Mutations in a minibinder designed against FlgN

The target was the flagellar protein FlgN from Bacillaceae.

Target sequence: MKSEKLIDTLNKLLALHQSLHKLGTQKTEVIKKGDIEALSSILKDENKHVMAINKLEEERKQQVMRLVSGHAIKGDEPTLTDVIEGLSSEEADKLVSLRDQLYTQLEELKSINTLNQELVYSSLQFVNYSLDLLMPRTQNMNYNKPTNKGQAEPVKRSVFDSKA

Starting minibinder sequence: SDLTPAEKAEIIRRLREAYANLREAVRRYRAGEISFNDLIVALLGWIKAYRPVVEAVEPDYPVNPPKPPSPRLRRILREARELEGLD

Computed backbone of the complex, before any changes:
Amino acid sequence: MKSEKLIDTLNKLLALHQSLHKLGTQKTEVIKKGDIEALSSILKDENKHVMAINKLEEERKQQVMRLVSGHAIKGDEPTLTDVIEGLSSEEADKLVSLRDQLYTQLEELKSINTLNQELVYSSLQFVNYSLDLLMPRTQNMNYNKPTNKGQAEPVKRSVFDSKA
Amino acid sequence: SDLTPAEKAEIIRRLREAYANLREAVRRYRAGEISFNDLIVALLGWIKAYRPVVEAVEPDYPVNPPKPPSPRLRRILREARELEGLD
């Protein structure tokens, strides 16, 4: 009851993060297929989700601030944990559950973003290999994490004359 | 089955444009000037330019992530590269 608006806001945040994760898995498939038109739709929907999340995060911050007023606020900014410590056991249990689910969704979102980054970096490696056949010159498209200082500089000559 | 000189020239023109865009996107991404999503768009633009060449030469060849090109595909790409002096 006292925390009803905060619970509603957290449920909306949870749903948006779940949907954003779904868009992330769709992005993986679109990258694998090379479907640039489908990518455009995903990116538009991603932006809408990010904008909605930002708005709800501001609402959440205000609701948290109201709920902790008059209590021991540690630091500059009250947290969801501060609210939970001041509530009845029933309301606290609901908020803990939503907090835990949101943390899980944030970790899943990080995981899919990392997967998509690795996919793109792997694809760029194969682009570099193909370009050695087309334009055999030193390029800085290497997106491998440098693990060694084996900095052999293969200075390749261009086999074509520039006309631009 | 073999590409005409005009088809080769068009292929290299499209590949060069897509490569230039991708190379610039990579540079800008590393510099923090564009987002990861912008880099994906540039990559898929290159794949779109590259896929018809691969499908014409190696229809079973995976494009993303691609295998290293076959000897036949490498020969076609080298021939297209030799036409790059055409405007």

All structures and effects on binding described here were predicted by computation, and none was measured.

Round 1. Binding with Y29->M + N37->K was predicted to worsen greatly, and no reliable complex emerged. Binder N37, in helix 2, had hydrogen-bonded to target K27 and E46 and rested against L43, whereas binder Y29, in helix 1, only grazed target Y121. A lysine at 37 may have disrupted those bonds and repelled target K27, although the mutations were not separated. The starting design remained the running best.

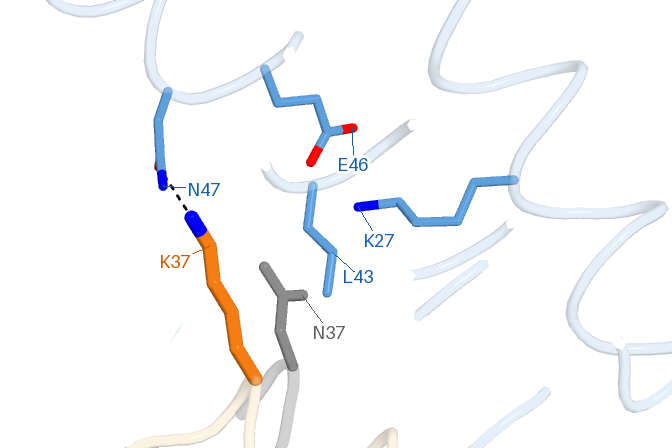
N37->K near target K27, L43 and E46, with the old side chain in gray, the new one in orange and target residues in blue. In every panel, a dashed line is a polar contact in that particular model; the text goes by what most predictions agree on, which may be fewer bonds.

Round 2. Following L15->F + I40->M + P68->G + E84->K, predicted binding was sharply reduced, with no dependable pose. Binder L15 had lain against target L134, binder I40 against target K27, I31 and L39, and the binder's loop residue P68 against target Y129; binder E84 had no stable partner. Reshaped hydrophobic contacts or a loop loosened by glycine could each have contributed. Nothing was kept.

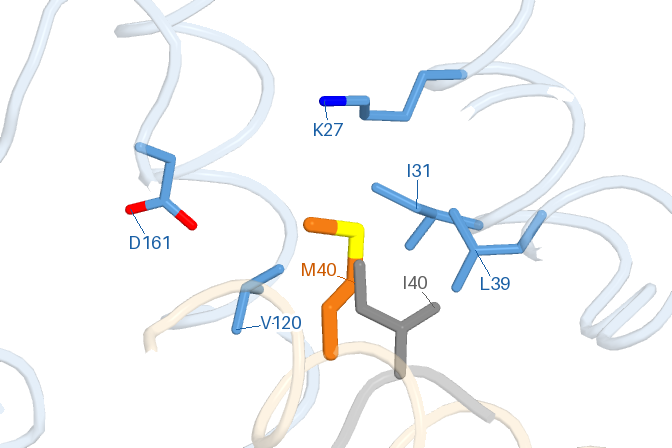
I40->M with target K27, I31, L39 and V120.

Round 3. For Y19->F + L44->K, the predicted outcome was a large loss of affinity, and the binder could not be placed with confidence. Binder Y19 had contacted target L131, M135 and M141, and binder L44 had nestled among target I31, G34, I36 and L39. Burying a charge in that nonpolar patch seemed costlier than removing a tyrosine hydroxyl, but neither mutation was tested alone. Both were dropped.

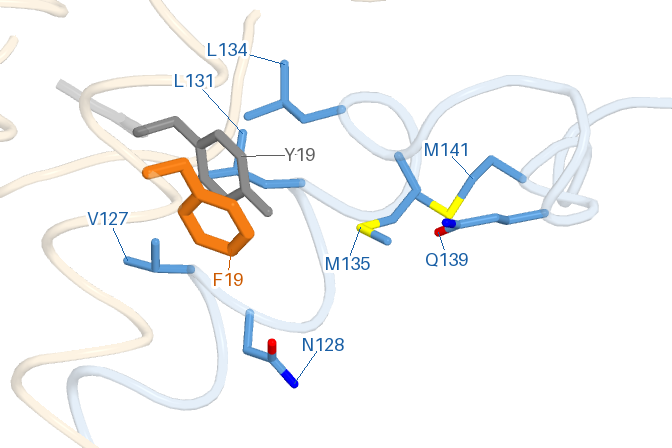
Y19->F among target V127, L131, L134, M135 and M141.

Round 4. With K48->I + R51->K + P68->D + P69->L, the binder was expected to bind far less readily, again without a credible pose. In helix 2, binder K48 had formed a salt bridge with target E37, and binder R51 a hydrogen bond to the target K33 backbone. Both loop prolines had touched target Y129, with binder P69 also reaching target L133. Isoleucine cannot form a salt bridge, and replacing adjacent prolines may have relaxed the loop. The starting design was retained.

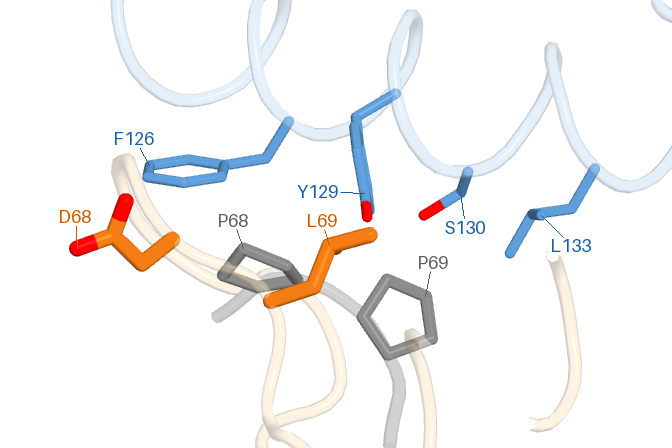
P69->L + P68->D, laid onto the earlier design's pose, with target F126, Y129, S130 and L133.

Round 5. Variant D2->P + R51->K + K67->Q was predicted to enhance affinity and became the running best. Binder position 2 had no lasting contact before or after, K51 lost the arginine's bond to target K33, and binder position 67 traded a slight touch on target F126 for one on S130. Elsewhere, binder Y19 gained target V127 and L134, binder Y29 hydrogen-bonded to target Y121, and binder R30 lost its bond to the target N142 backbone. Any benefit was probably indirect. The result also suggested that R51->K alone did not explain round 4.

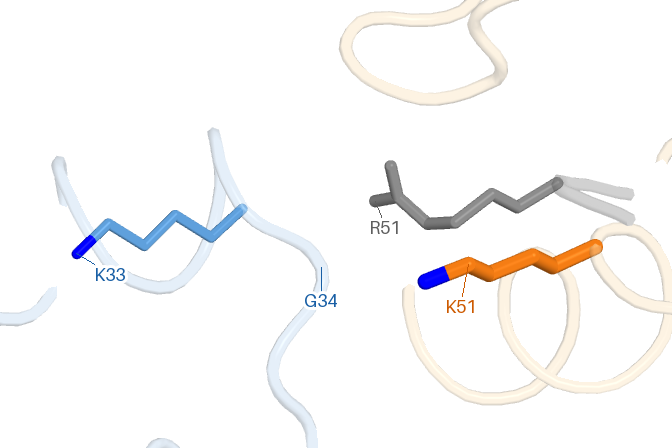
R51->K beside target K33 and G34.

Round 6. Binding with E58->D was predicted to improve, and the mutation was carried forward. This binder loop position made no persistent target contact with either acidic side chain. Binder P66 gained packing against target F126, while binder Y29 lost packing against target Y121. The shorter side chain may have adjusted the loop, but the contacts offered no clear explanation.

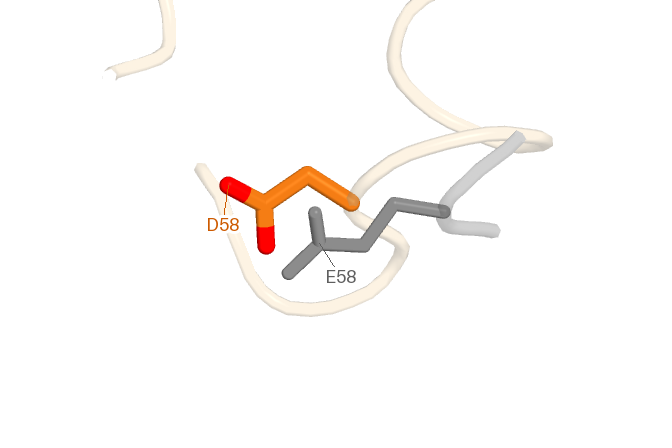
E58->D, with no target residue close enough to be drawn.

Round 7. Following V26->L + R30->M + L77->Y + R81->Y, modelled binding was greatly reduced and the pose moved. In helix 1, binder L26 only brushed target L124, where valine had fitted closely, and M30 lost the arginine's faint contacts. In helix 3, binder Y77 kept target L134 but lost L133, and binder Y81 moved from target L133 to P136. Removing a positive charge near target R137 did not rescue the variant, perhaps because the bulkier residues at 26 and 77 fitted poorly. The round 6 design stayed the running best.

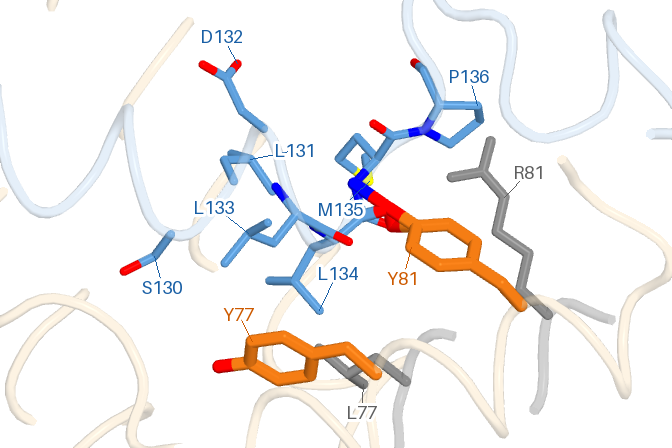
R81->Y + L77->Y near target L133, L134, M135 and P136.

Round 8. For R23->E + F36->M + L44->V, the prediction was essentially no change in affinity, and the variant was not adopted. Binder V44 kept the leucine's contacts with target I31, G34, I36 and L39. Binder M36 held target Q117 and V120 while exchanging N116 for Y121, and binder position 23 switched from target M135 to V159. Set beside round 3, this suggested that nonpolar character mattered more than exact size at binder position 44.

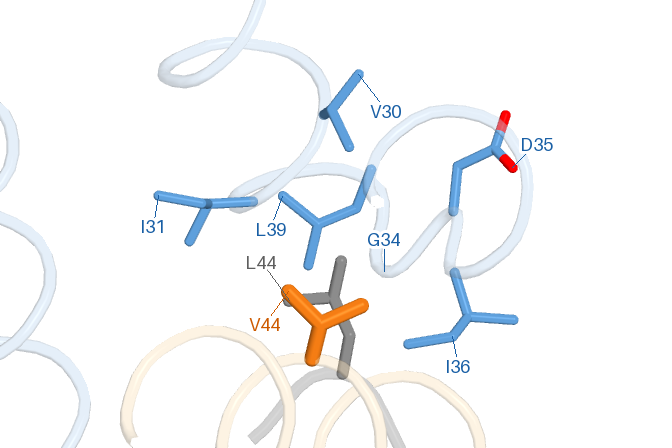
L44->V against target I31, G34, I36 and L39.

Round 9. With I40->Y + P65->Y, the binder was expected to bind less readily. Binder Y40 retained target K27, I31 and L39, reached V120 and hydrogen-bonded to the K27 backbone, while binder Y65 made only glancing contacts. However, binder N37 lost its hydrogen bonds to target K27 and E46, and binder F36 lost target N116. The large ring at 40 may have displaced its neighbors, costing more than it added. Neither mutation was kept.

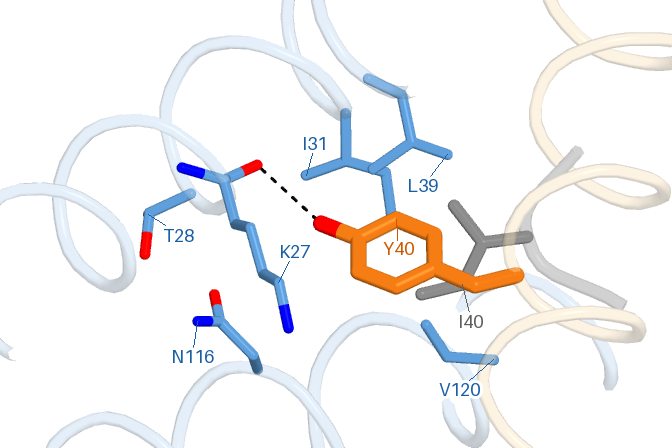
I40->Y with target K27, I31, L39 and V120.

Round 10. Variant N64->G + P65->S was predicted to lower affinity and was set aside. In the binder's loop, G64 gave up the asparagine's packing against target K33, while S65 formed a backbone-to-backbone hydrogen bond with target K32, which proline had only skimmed. Binder P66 also gained target L119 and S122. Introducing glycine and removing proline both free the backbone, which may have outweighed the new contacts.

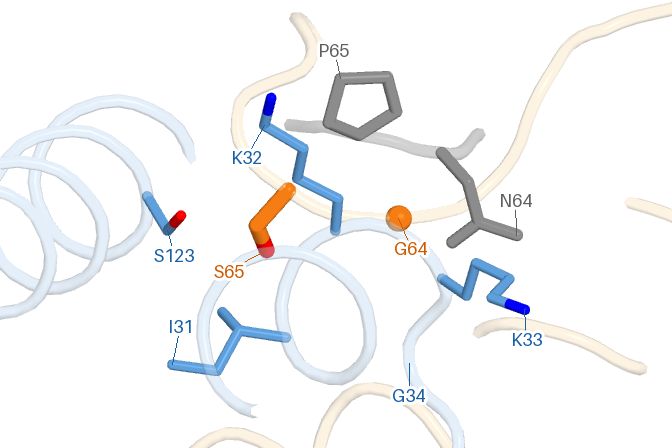
P65->S + N64->G near target I31, K32, K33 and G34.

Round 11. Binding with G45->L + P52->E was predicted to improve, giving a new running best. Binder L45 packed against target I36, which glycine had scarcely reached; binder position 52 stayed out of contact. The pose shifted: binder R16 met target P136, and binder R81 gained target L134 and a bond to the L133 backbone, while the bond between binder Y29 and target Y121 was among the losses. Added hydrophobic cover and a steadier helix 2 were both plausible causes, since glycine and proline each disfavor helices.

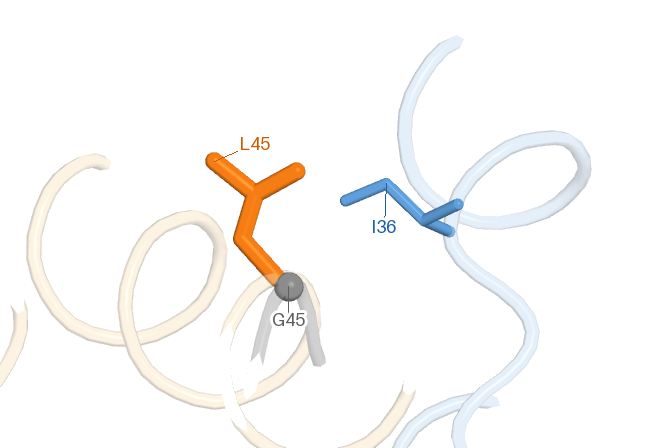
G45->L beside target I36.

Round 12. Following D38->E + Y50->L, predicted binding was reduced, so the round 11 design stood. Binder position 38 had no regular partner in either form. Binder L50 settled against target F126, whereas tyrosine had lightly touched target L131. As the pose moved, binder W46 left target L131 for F126, and binder R16 and P68 lost target P136 and F126, respectively. The smaller residue at 50 may have reorganized the packing unfavorably.

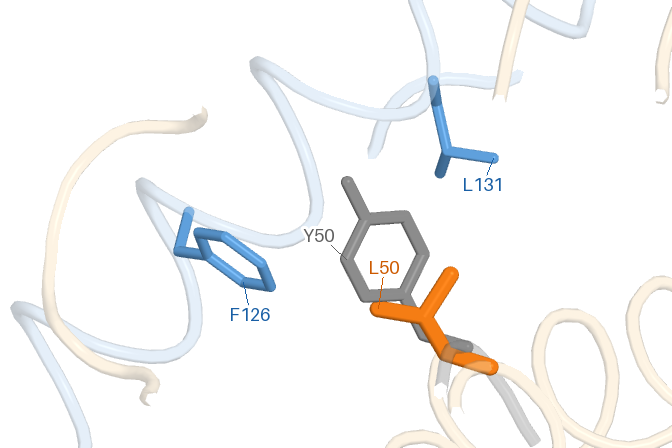
Y50->L with target F126 and L131.

Round 13. For R30->K + W46->F + P68->D, the predicted outcome was a loss of affinity, and the mutations were discarded. Binder K30 came only marginally near target N142 and Y143, and binder F46 preserved the tryptophan's contacts with target V127 and L131. Binder D68 lost the proline's close fit against target F126. A carboxylate is a poor partner for an aromatic face, though the smaller ring at 46 could also have mattered.

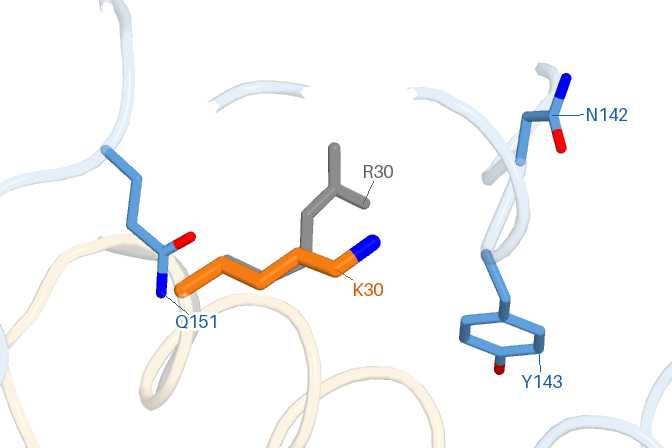
R30->K near target N142, Y143 and Q151, with the old binder laid onto the new pose.

Round 14. With R30->N + D38->E + R74->E + E84->F, the binder was expected to bind more readily, and it became the running best. Binder positions 30, 38 and 84 lacked stable contacts before and after. In helix 3, binder E74 hydrogen-bonded to target Y129 and lay against L133, where arginine had contacted L134. In the shifted pose, binder Y50 gained target F126 and a hydrogen bond to S130, and binder I12 reached target M135, although binder R16, Y19 and P68 lost contacts. The new hydrogen bonds may have driven the gain, and the presence of D38->E pointed toward Y50->L as the liability in round 12.

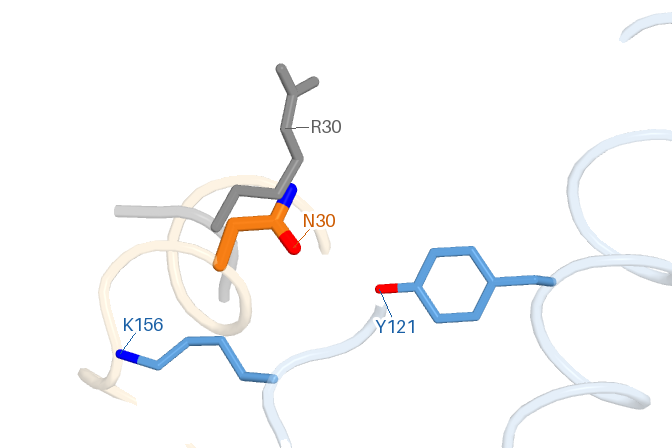
R30->N with target Y121 and K156, with the old binder laid onto the new pose.

Round 15. Variant P66->I was predicted to roughly preserve affinity and was not taken forward. In the binder's loop, isoleucine kept the proline's contact with target L119 and exchanged target S122 for K32, while binder P65 gained target S123. One compact nonpolar side chain apparently stood in for another.

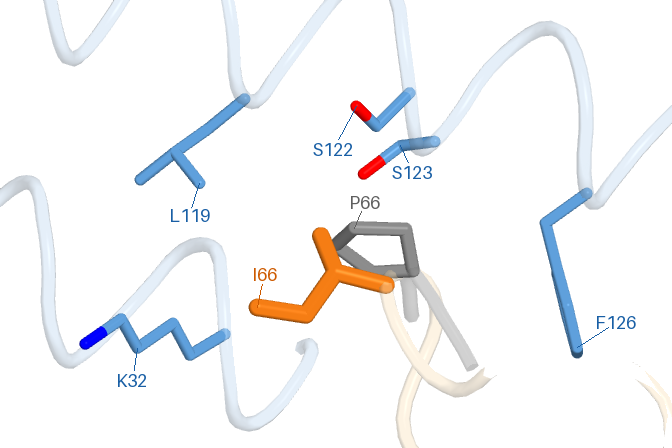
P66->I among target K32, L119, S122, S123 and F126.

Round 16. Binding with Y29->M + F36->Q + N64->H was predicted to hold about level, leaving the running best unchanged. Binder Q36 gave up the phenylalanine's packing with target N116, Q117 and V120 but hydrogen-bonded to target Y143. Binder M29, replacing a tyrosine that had grazed target Q117, also met target Y143, and binder position 64 remained peripheral. These new contacts may have offset the lost packing. Tolerance of Y29->M here made N37->K the likelier cause of the loss in round 1.

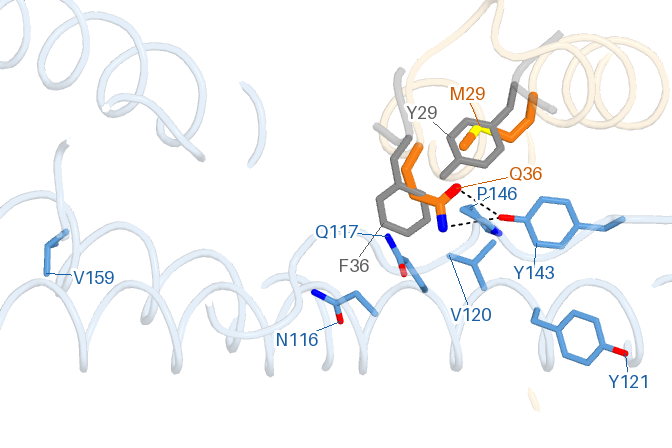
F36->Q + Y29->M with target N116, Q117, V120, Y121 and Y143.

Round 17. Following A80->R, modelled binding was reduced, and the mutation was rejected. Binder A80, in helix 3, had just reached target L134, whereas arginine found no consistent partner. The pose shifted, breaking the bond between binder Y50 and target S130 and separating binder I12 and V53 from target M135 and L134, respectively. A long, charged side chain seemed to unsettle this nonpolar end of the interface.

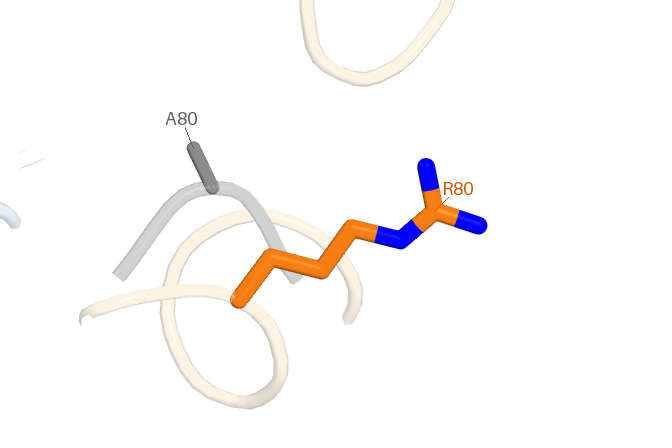
A80->R, with the old binder laid onto the new pose and no target residue close enough to be drawn.

The best design overall came from round 14 and carried D2->P + R30->N + D38->E + G45->L + R51->K + P52->E + E58->D + K67->Q + R74->E + E84->F. Its interface was modelled with confidence, and its predicted binding was far better than that of the starting design.

Final minibinder sequence: SPLTPAEKAEIIRRLREAYANLREAVRRYNAGEISFNELIVALLLWIKAYKEVVEAVDPDYPVNPPQPPSPRLERILREARELFGLD

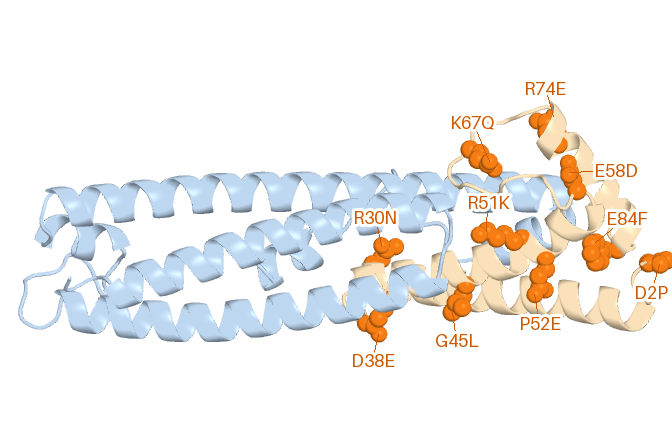
The whole final complex, with the target in pale blue, the binder in pale orange and side chains that differ from the start as orange spheres.

The predictions favored hydrophobic cover of two target surfaces. Target I31, I36 and L39 were met by aliphatic binder residues I40, L44 and L45, with valine tolerated at 44. The target stretch from V120 to M135 was met by binder L22, V26, F36, L39 and L43 around V120 and L124, by aromatic Y19, W46 and Y50 around F126, V127 and L131, and by I12, L15, V53 and L77 around L133 to M135. Favored polar contacts joined binder N37 to target K27 and E46, binder Y50 to target S130, and binder E74 to target Y129. Binder positions 29, 36 and 66 accepted some variation.

The predictions argued most directly against arginine at binder position 80. With less certainty, because the mutations came in groups, they disfavored lysine at 37 or 44, bulkier residues at 26, 40 or 77, leucine at 50, and replacing the loop prolines at 65, 68 or 69.